# Designing a minibinder for an FMN-dependent azoreductase

An exposed β-strand edge flanked by greasy side chains poses a double problem. A binder must satisfy the strand's backbone hydrogen-bonding groups while covering the nonpolar surface on either side. Here the site belongs to an FMN-dependent NADH-azoreductase from an unclassified Pseudomonas, and the binder has 94 residues.

Target sequence: MGSVLVIRGSPRGERSHSRRLADAFLQVWQGANPQGRLTRREVGRGSLPHVSEAFIAAAFYPQPEARPLSMQADLALSDELVGELLEHPRLVISAPMYNFSVPSGIKAWVDHIVRLGLTFNTQLDNGVAQYQPLVQG

Starting binder: GDDFRLRFRDALPFDRRDDDPDLDEVFRRFARVLERLFGFALAILGLDPEIDPDPVRYEGHPVFVVVFTPKGDSPFEIIFFFEPDEDDLRFRHQ

Predicted complex (target, then binder):
């Protein structure tokens, strides 16, 4: 019935109070939604690489359907993360605030899921690029 | 179905709502950073980029509960549980 993607952004694991509160919410939600599915993605404990030059070259390759196999491999993790996102329109995210911002793992996750041709596209409007969402439920 | 974003307060064992005005300034700084860093990602998911936190206290620690709601026909909704620091010198993660 319902499904939730759980993004865990704290490097402290189970000692994180934001994670503990998120987990408490999810326990109550799961009790009310026993058929609900939870998918967990750890992003705060060194789990995700930062985007690389190879990733960028692959992600913006002019003809995505013609990407060489090496570029398909460079995008494999990002493709997996986008697939998780597209299958779970409900997200629960937990993280501490570091330096008045999110931990670097959360930003890395965002960088991997913002994908030309998968989560957004571009169109020209009077010669100016417009960005359009591609995500739907 | 479920009422994911509208019932989170009723579903959680909050100690109580946190009324500390010093947290308002911490949140305002954080909200500006989130808007700058994630505004595009929120827009492509069809989520309202305006951030209106709900500060609460859980197990003796302040947590910002930030709900991003869909715009138009977007299917997405996000609940973000954020543990603020008082500043970079006073991390409390234990």
């Amino acid at each position: 019935m319902g499904s939730v993607l759980v993004i865990r952004g704290s490097p402290r694991g189970e000692r994180s109070h934001s994670r503990r509160l998120a987990d408490a919410f999810l326990q109550v939600w799961q009790g009310a939604n026993p058929q609900g599915r939870l998918t967990r993605r750890e992003v705060g404990r060194g789990s995700l690489p930062h985007v690389s030059e190879a990733f960028i070259a692959a992600a913006f390759y002019p003809q995505p359907e013609a990407r060489p196999l090496s570029m398909q491999a460079d995008l494999a993790l990002s493709d997996e993360l986008v697939g998780e996102l597209l299958e779970h329109p409900r997200l629960v995210i937990s993280a501490p605030m570091y330096n008045f911002s999110v931990p670097s793992g959360i930003k890395a996750w965002v960088d991997h899921i913002v994908r030309l041709g998968l989560t957004f596209n571009t169109q020209l409007d009077n010669g100016v690029a417009q960005y359009q969402p591609l995500v739907q439920g | 179905g479920d009422d994911f974003r509208l019932r989170f307060r009723d579903a959680l064992p909050f100690d109580r709502r946190d009324d500390d005005p010093d947290l308002d300034e911490v949140f305002r700084r954080f909200a500006r950073v989130l808007e700058r860093l994630f505004g595009f990602a929120l827009a492509i998911l069809g989520l309202d980029p305006e951030i209106d936190p709900d500060p609460v206290r859980y197990e003796g620690h302040p947590v910002f509960v930030v709900v991003f709601t869909p715009k138009g026909d977007s299917p997405f909704e996000i609940i973000f549980f954020f543990e603020p620091d008082e500043d970079d010198l006073r991390f409390r993660h234990q």

All structures are computed, and computation rather than measurement decides whether a change strengthens, weakens or maintains binding.

In the starting model, binder strand 3 (residues 77–83) pairs with the target's backbone from Pro89 to Met97. Binder helix 1 lies against target Phe25 and Trp29, while helix 2 covers a patch running from target Met97 to Val135. Every swap is in the binder, and each variant is compared with the parent sequence, the best design so far.

## 1. p.Arg29His and p.Phe82Asn

Predicted affinity falls. Binder His29 keeps the arginine's contact with target Phe100. In strand 3, Asn82 hydrogen-bonds to the backbone of target Ala95 and Pro96 and touches Met97, but loses the phenylalanine's packing against Ala95, Pro96 and Val102. The new bonds may not repay the lost nonpolar burial.

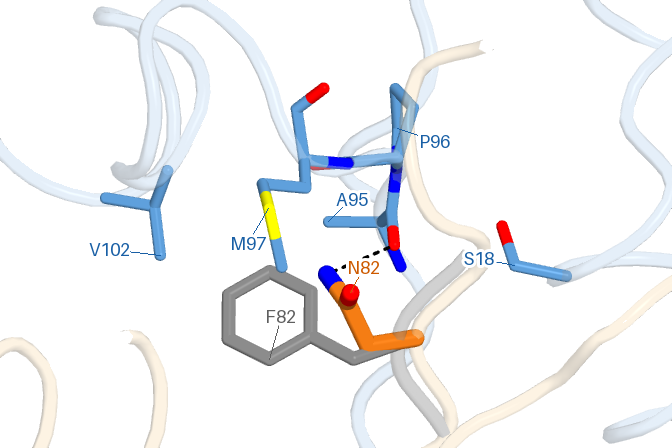
p.Phe82Asn near target Ala95, Pro96, Met97 and Val102, with the old side chain gray, the new one orange and target residues blue. Each close-up shows one of several predicted models, with close polar atoms joined by dashes; the text follows the consensus of the predictions, so the two can differ.

## 2. p.Pro75Thr and p.Arg92Tyr

This pair is expected to hurt. Binder Pro75, in the loop before strand 3, rests against target Pro89, Gln136 and Gly137, which threonine only grazes. Tyr92 gains contact with target Phe100 as binder Arg29 loses it, so that gain may be merely an exchange.

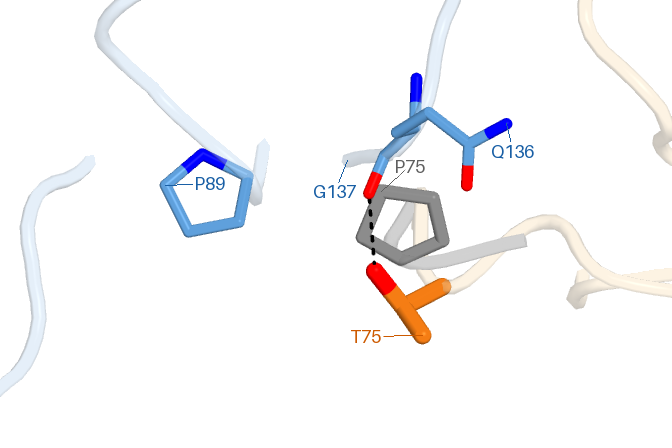
p.Pro75Thr beside target Pro89, Gln136 and Gly137.

## 3. p.Phe80Ser and p.Phe81Asn

Predicted binding is sharply reduced, and the binder can no longer be placed reliably. In the parent sequence, Phe80 covers target Ile93 and Ala95, while Phe81 nestles among target Ser18, Leu21, Ala22, Phe25, Val92 and Ser94. Small polar replacements probably strip the nonpolar support from both faces of the paired strand.

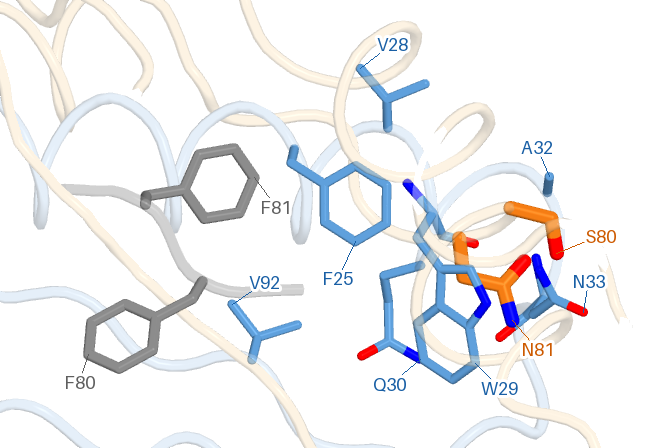
p.Phe80Ser and p.Phe81Asn laid onto the earlier design's pose, with target Phe25, Trp29 and Val92 among the residues drawn.

## 4. p.Leu37Ser and p.Ile79Met

Predicted binding is essentially unchanged, and the parent sequence stays. Binder residue 37, in helix 2, only brushes target Ser101 either way. Met79 preserves isoleucine's contact with target Phe25 and its backbone bonds to Leu91 and Ile93, as might be expected when one nonpolar side chain replaces another.

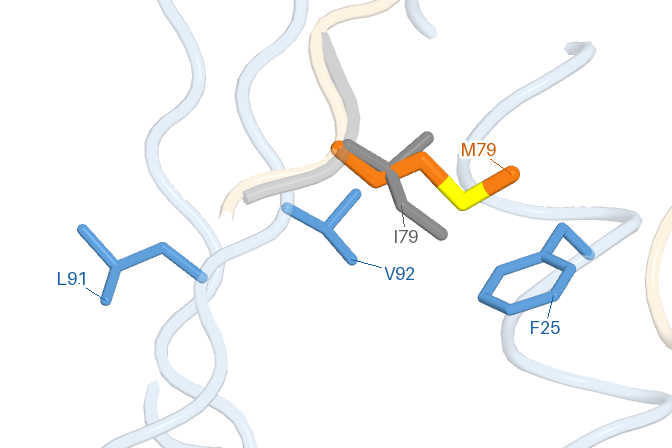
p.Ile79Met beside target Phe25, Leu91 and Val92.

## 5. p.Phe76Tyr and p.Glu77Arg

The modelled interaction gets stronger, and both swaps enter the parent sequence. Binder Tyr76 keeps the ring's packing against target Leu85, Pro89, Leu91 and Val135 and adds a hydrogen bond to the Leu85 backbone. Arg77 retains the strand pairing but gives up glutamate's salt bridge with target Arg90. That bridge appears dispensable, although the two swaps' contributions cannot be separated.

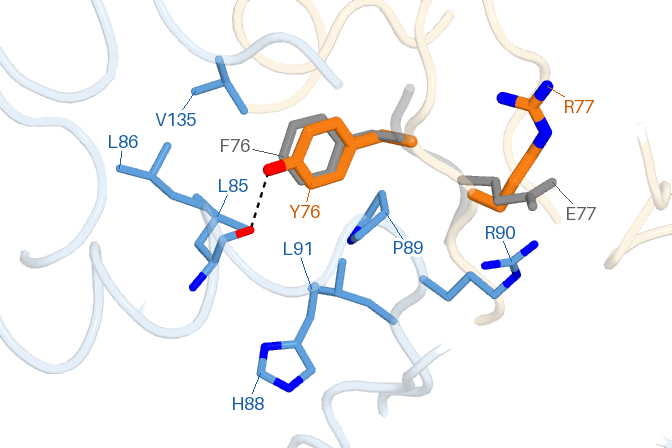
p.Phe76Tyr and p.Glu77Arg among target Leu85, Pro89, Arg90, Leu91 and Val135.

## 6. p.Pro53Ala and p.Glu83Asp

The predicted effect is neutral, so neither swap is kept. Binder loop residue 53 has no lasting target contact in either form. The shorter Asp83 loses glutamate's hydrogen bonds to target Ser16, His17 and Ser18, but still touches Ser18 and pairs with the backbone of Ala95 and Met97. Backbone pairing may matter more here than side-chain reach.

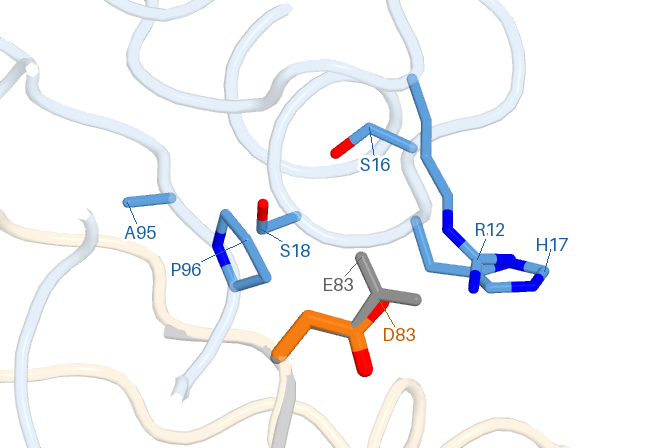
p.Glu83Asp near target Ser16, His17, Ser18 and Ala95.

## 7. p.Leu12Lys and p.Arg29Ser

Predicted binding is reduced. Binder loop residue Leu12 packs against target Phe25, and Arg29 against target Phe100; neither replacement holds its contact. Lysine's charge favors water and serine has little reach, so both aromatic rings plausibly lose some cover.

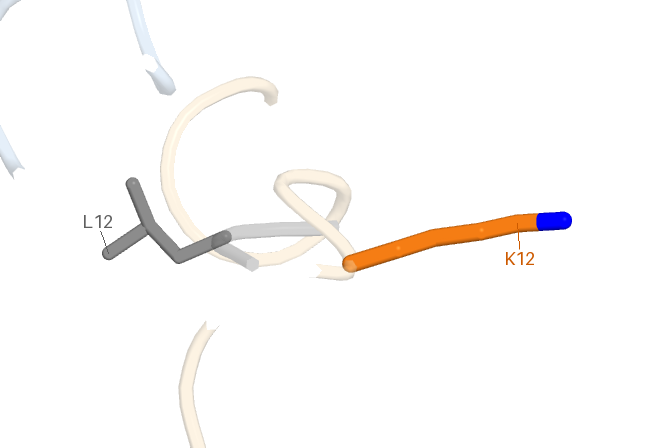
p.Leu12Lys with the old binder laid onto the new pose and no target residue close enough to draw.

## 8. p.Pro13Leu and p.Phe81Leu

Predicted affinity falls steeply. Binder Leu13 loses proline's contact with target Ala24. Leu81 keeps the backbone pairing and touches target Leu21, Ala22 and Ser94, but no longer reaches Ser18, Phe25 or Val92. Leucine is nonpolar yet seems too small for this pocket.

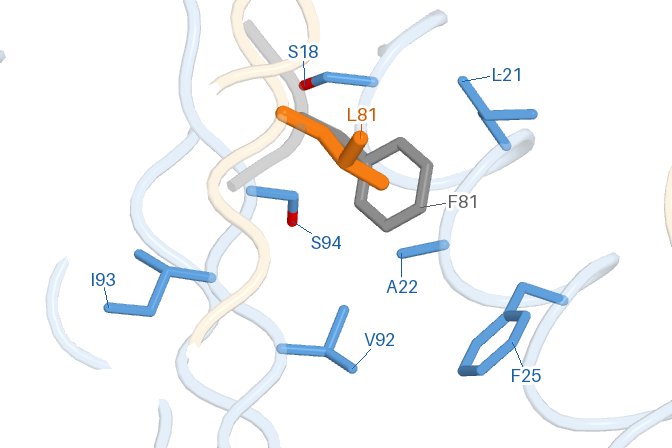
p.Phe81Leu among target Ser18, Leu21, Ala22, Phe25, Val92 and Ser94.

## 9. p.Ile44Val and p.Phe81Leu

The modelled interaction gets weaker. Binder Leu81 loses the same contacts as before. In helix 2, the smaller Val44 keeps target Thr119 but releases Val114 and Phe120. A second predicted loss with Leu81 strengthens the case for an aromatic ring there, though this swap is again accompanied by another.

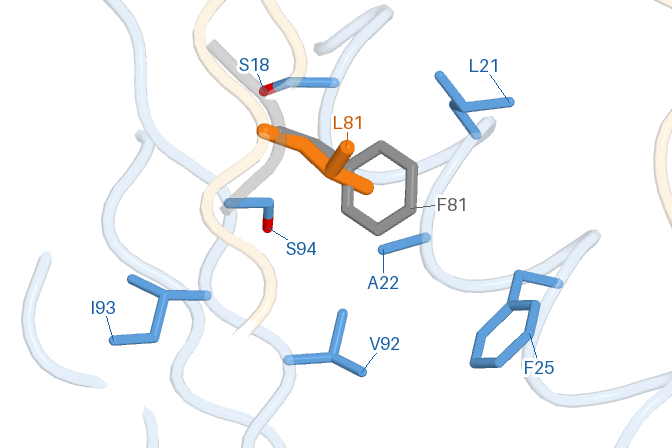
p.Phe81Leu with target Leu21, Phe25, Val92 and Ser94 around it.

## 10. p.Leu34Glu and p.Phe64Ile

The predicted effect is negative. Binder Glu34 loses leucine's slight contact with target Val102, while residue 64, in strand 2, skims target Met97 before and after. Such marginal contacts explain little. A charge in helix 2 or a smaller residue in the sheet might instead disturb the binder's own packing.

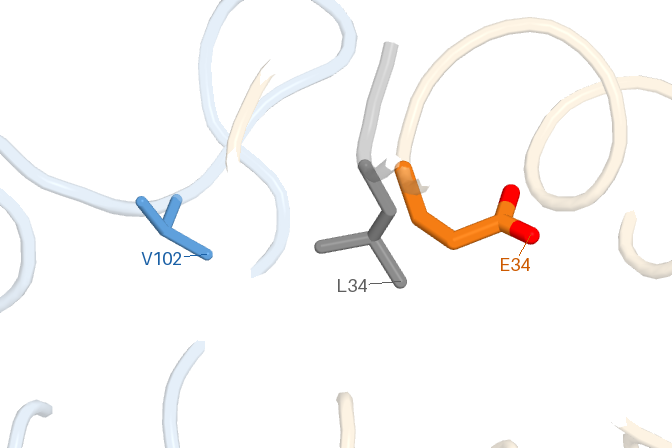
p.Leu34Glu near target Val102.

## 11. p.Tyr58Leu and p.Tyr76His

These swaps are expected to hurt considerably. In binder strand 1, Leu58 keeps target Arg20 but loses Leu21. His76 still touches target Pro89 and Val135, yet lacks tyrosine's packing against Leu85 and Leu91 and its hydrogen bond. The smaller, more polar ring probably fills this recess poorly.

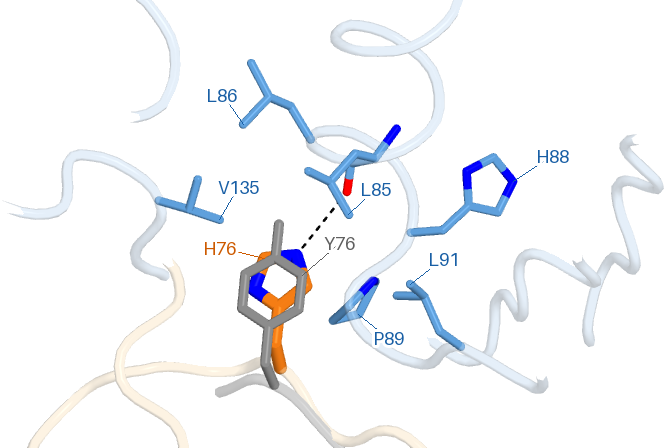
p.Tyr76His among target Leu85, Pro89, Leu91 and Val135.

## 12. p.Leu37Pro and p.Phe64Tyr

Predicted affinity falls. Binder residues 37 and 64 lose only faint contacts, with target Ser101 and Met97 respectively. Since serine was tolerated at 37, a backbone effect is plausible: proline lacks the amide hydrogen that a helix uses. The hydroxyl added at 64 could also contribute.

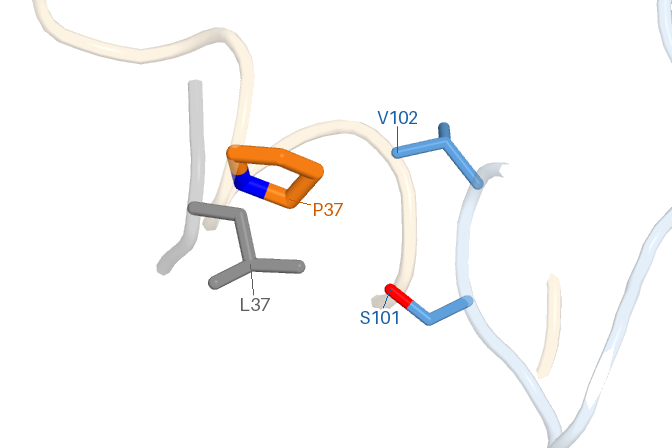
p.Leu37Pro beside target Ser101 and Val102.

## 13. p.Tyr76Ile and p.Asp88Asn

The modelled interaction gets much weaker. Binder residue 88, in helix 3, holds no persistent target contact either way. Ile76, like histidine, keeps target Pro89 and Val135 but loses Leu85 and Leu91. Binder Phe40 also slips off target Val114 and Phe120. Both replacements at 76 suggest that a large ring's reach matters.

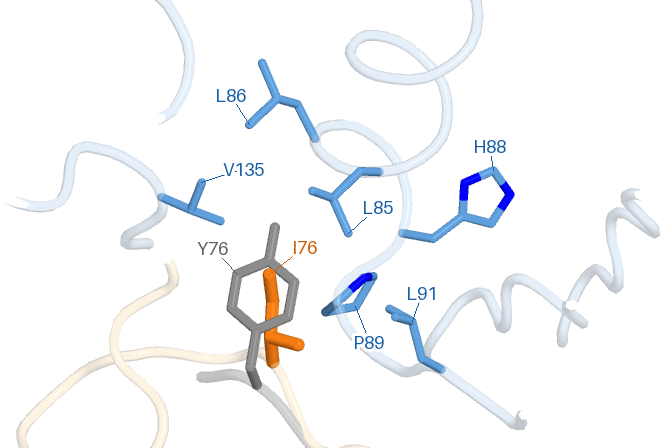
p.Tyr76Ile among target Leu85, Pro89, Leu91 and Val135.

## 14. p.Arg29Tyr and p.Pro75Ile

The predicted effect is strongly negative. Binder Tyr29 still meets target Phe100, and Ile75 packs against target Pro89 and Gly137, which proline now only grazes. These contacts do not explain the drop. Proline may help shape the loop leading into strand 3, which would also fit the threonine result.

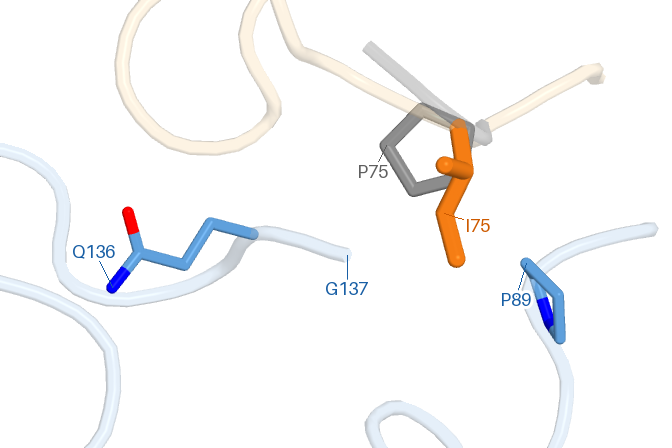
p.Pro75Ile beside target Pro89, Gln136 and Gly137.

## 15. p.Pro62Glu and p.Phe80Met

Predicted affinity rises, and both swaps are carried forward. Binder residue 62, in strand 2, stays clear of the target, and Met80 touches target Ile93 just as phenylalanine does. Elsewhere, small contacts are both gained and lost, leaving the improvement without a clear explanation. Position 80 evidently accepts a flexible nonpolar chain.

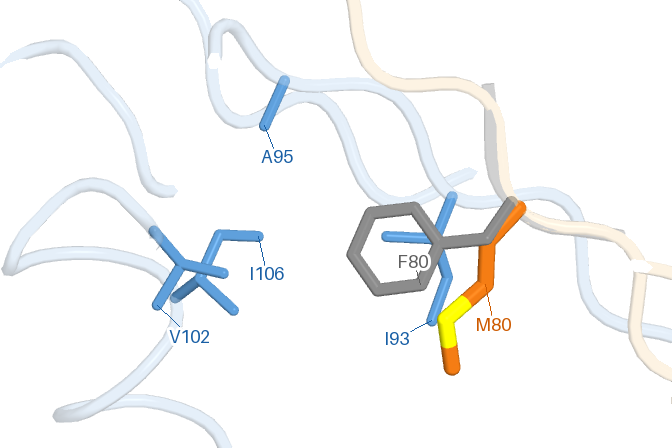
p.Phe80Met near target Ile93, Ala95, Val102 and Ile106.

## 16. p.Asp3Asn and p.Glu83Ser

Predicted binding holds about level, and the parent sequence is retained. In binder helix 1, Asn3 trades glancing contacts with target Trp29 and Asn33 for packing against Ala32. Ser83 drops glutamate's hydrogen bonds to target Ser16, His17 and Ser18 but preserves the strand pairing, again suggesting that those side-chain bonds add little.

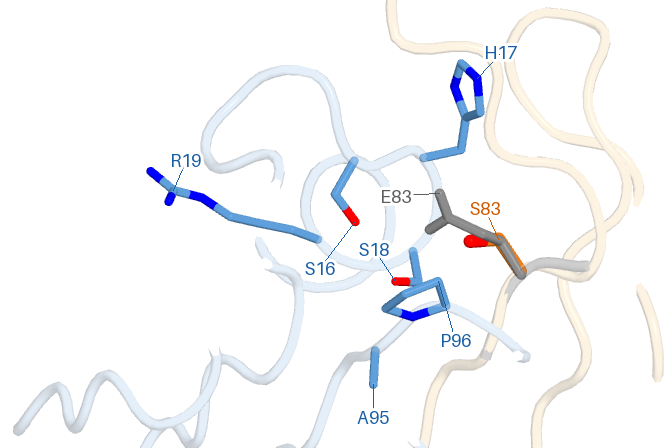
p.Glu83Ser near target Ser16, His17, Ser18 and Pro96.

## 17. p.Val26Asn and p.Arg77Lys

Predicted binding is reduced. Binder Lys77 keeps arginine's backbone bonds to target Pro89 and Leu91. In helix 2, Asn26 largely loses valine's contact with target Phe100, and nearby binder Phe30 releases target Ser101 and Val102. A polar amide may unsettle this nonpolar patch.

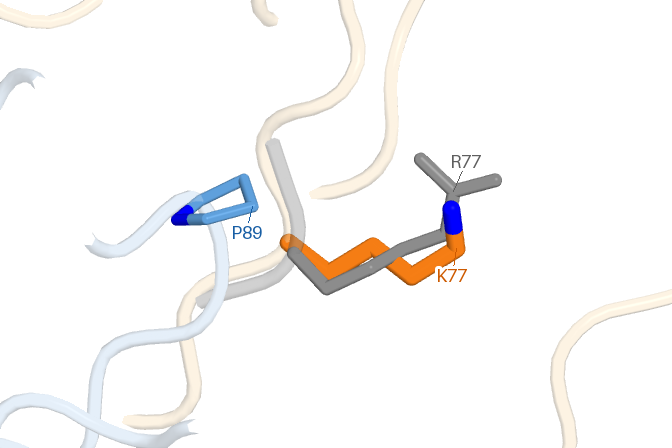
p.Arg77Lys beside target Pro89.

## 18. p.Arg7Ile and p.Glu83Asp

Predicted binding is improved, and both swaps join the parent sequence. Binder Arg7, in helix 1, has no stable target contact, whereas Ile7 packs against target Phe25, Val28 and Trp29. Asp83 keeps the strand pairing and hydrogen bonds to target Ser18. Since aspartate appeared in a neutral variant earlier, the new nonpolar packing is a plausible explanation, but Ile7 is not tested alone.

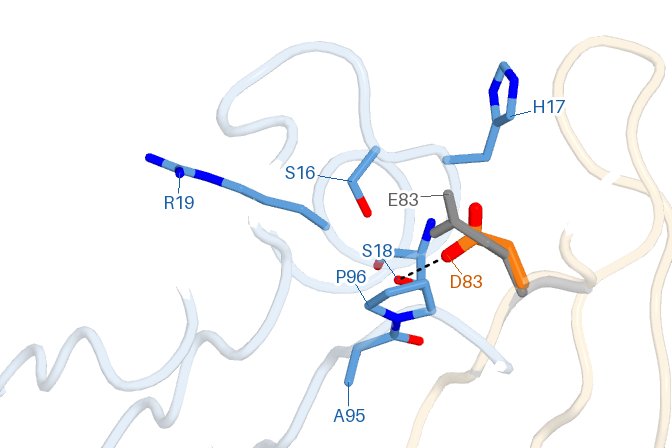
p.Glu83Asp beside target Ser16, His17, Ser18 and Ala95.

## 19. p.Phe30His and p.Tyr58Leu

This combination is expected to hurt. Binder His30 gains a hydrogen bond to the backbone of target Phe100 but loses phenylalanine's contact with Val102. Leu58 now keeps target Leu21 and loses Arg20, so it again covers only part of tyrosine's footprint. As with Asn82, a new hydrogen bond may not compensate for lost packing.

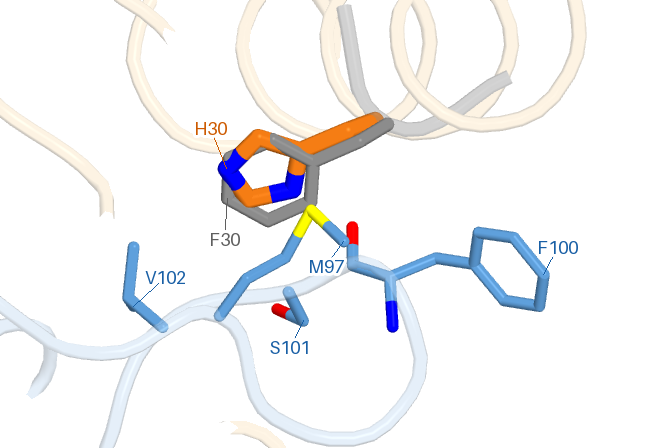
p.Phe30His among target Met97, Phe100, Ser101 and Val102.

## What the predictions favor

The best design is variant 18, which carries p.Arg7Ile, p.Pro62Glu, p.Phe76Tyr, p.Glu77Arg, p.Phe80Met and p.Glu83Asp. Its predicted binding is far better than the starting binder's, and its interface is modelled with confidence.

Final binder: GDDFRLIFRDALPFDRRDDDPDLDEVFRRFARVLERLFGFALAILGLDPEIDPDPVRYEGHEVFVVVFTPKGDSPYRIIMFFDPDEDDLRFRHQ

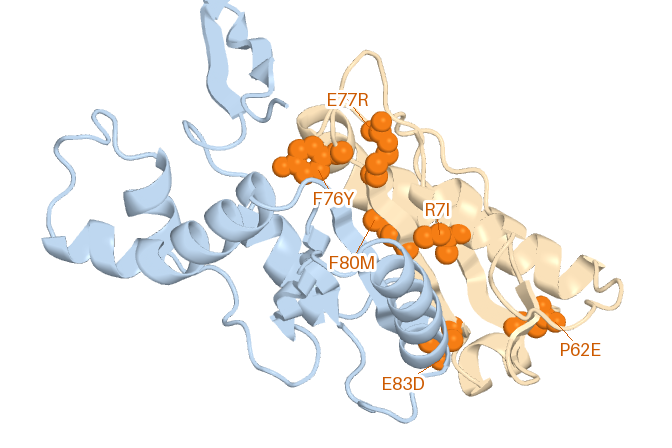
The whole final complex, with the target pale blue, the binder pale orange and side chains that differ from the start shown as orange spheres.

The predictions favor a binder strand paired along target Pro89 to Met97, with nonpolar side chains on both faces. Binder position 81 suits phenylalanine, reaching target Phe25 and Val92, and position 76 suits a large ring such as tyrosine, reaching target Leu85 and Leu91. Phenylalanine is also favored at 82, while 79 and 80 accept methionine. Position 83 tolerates glutamate, aspartate or serine, and 77 need not be acidic.

Around that strand, the models favor nonpolar cover: binder Ile7 and Leu12 over target Phe25, Val26 and Phe30 around target Phe100, Ile44 against target Val114 and Phe120, and Tyr58 across target Arg20 and Leu21. Because swaps come in pairs, these individual preferences remain inferences. The predictions argue against shrinking the aromatic anchors, trading buried nonpolar surface for polar groups, replacing binder Pro75 or putting proline into helix 2.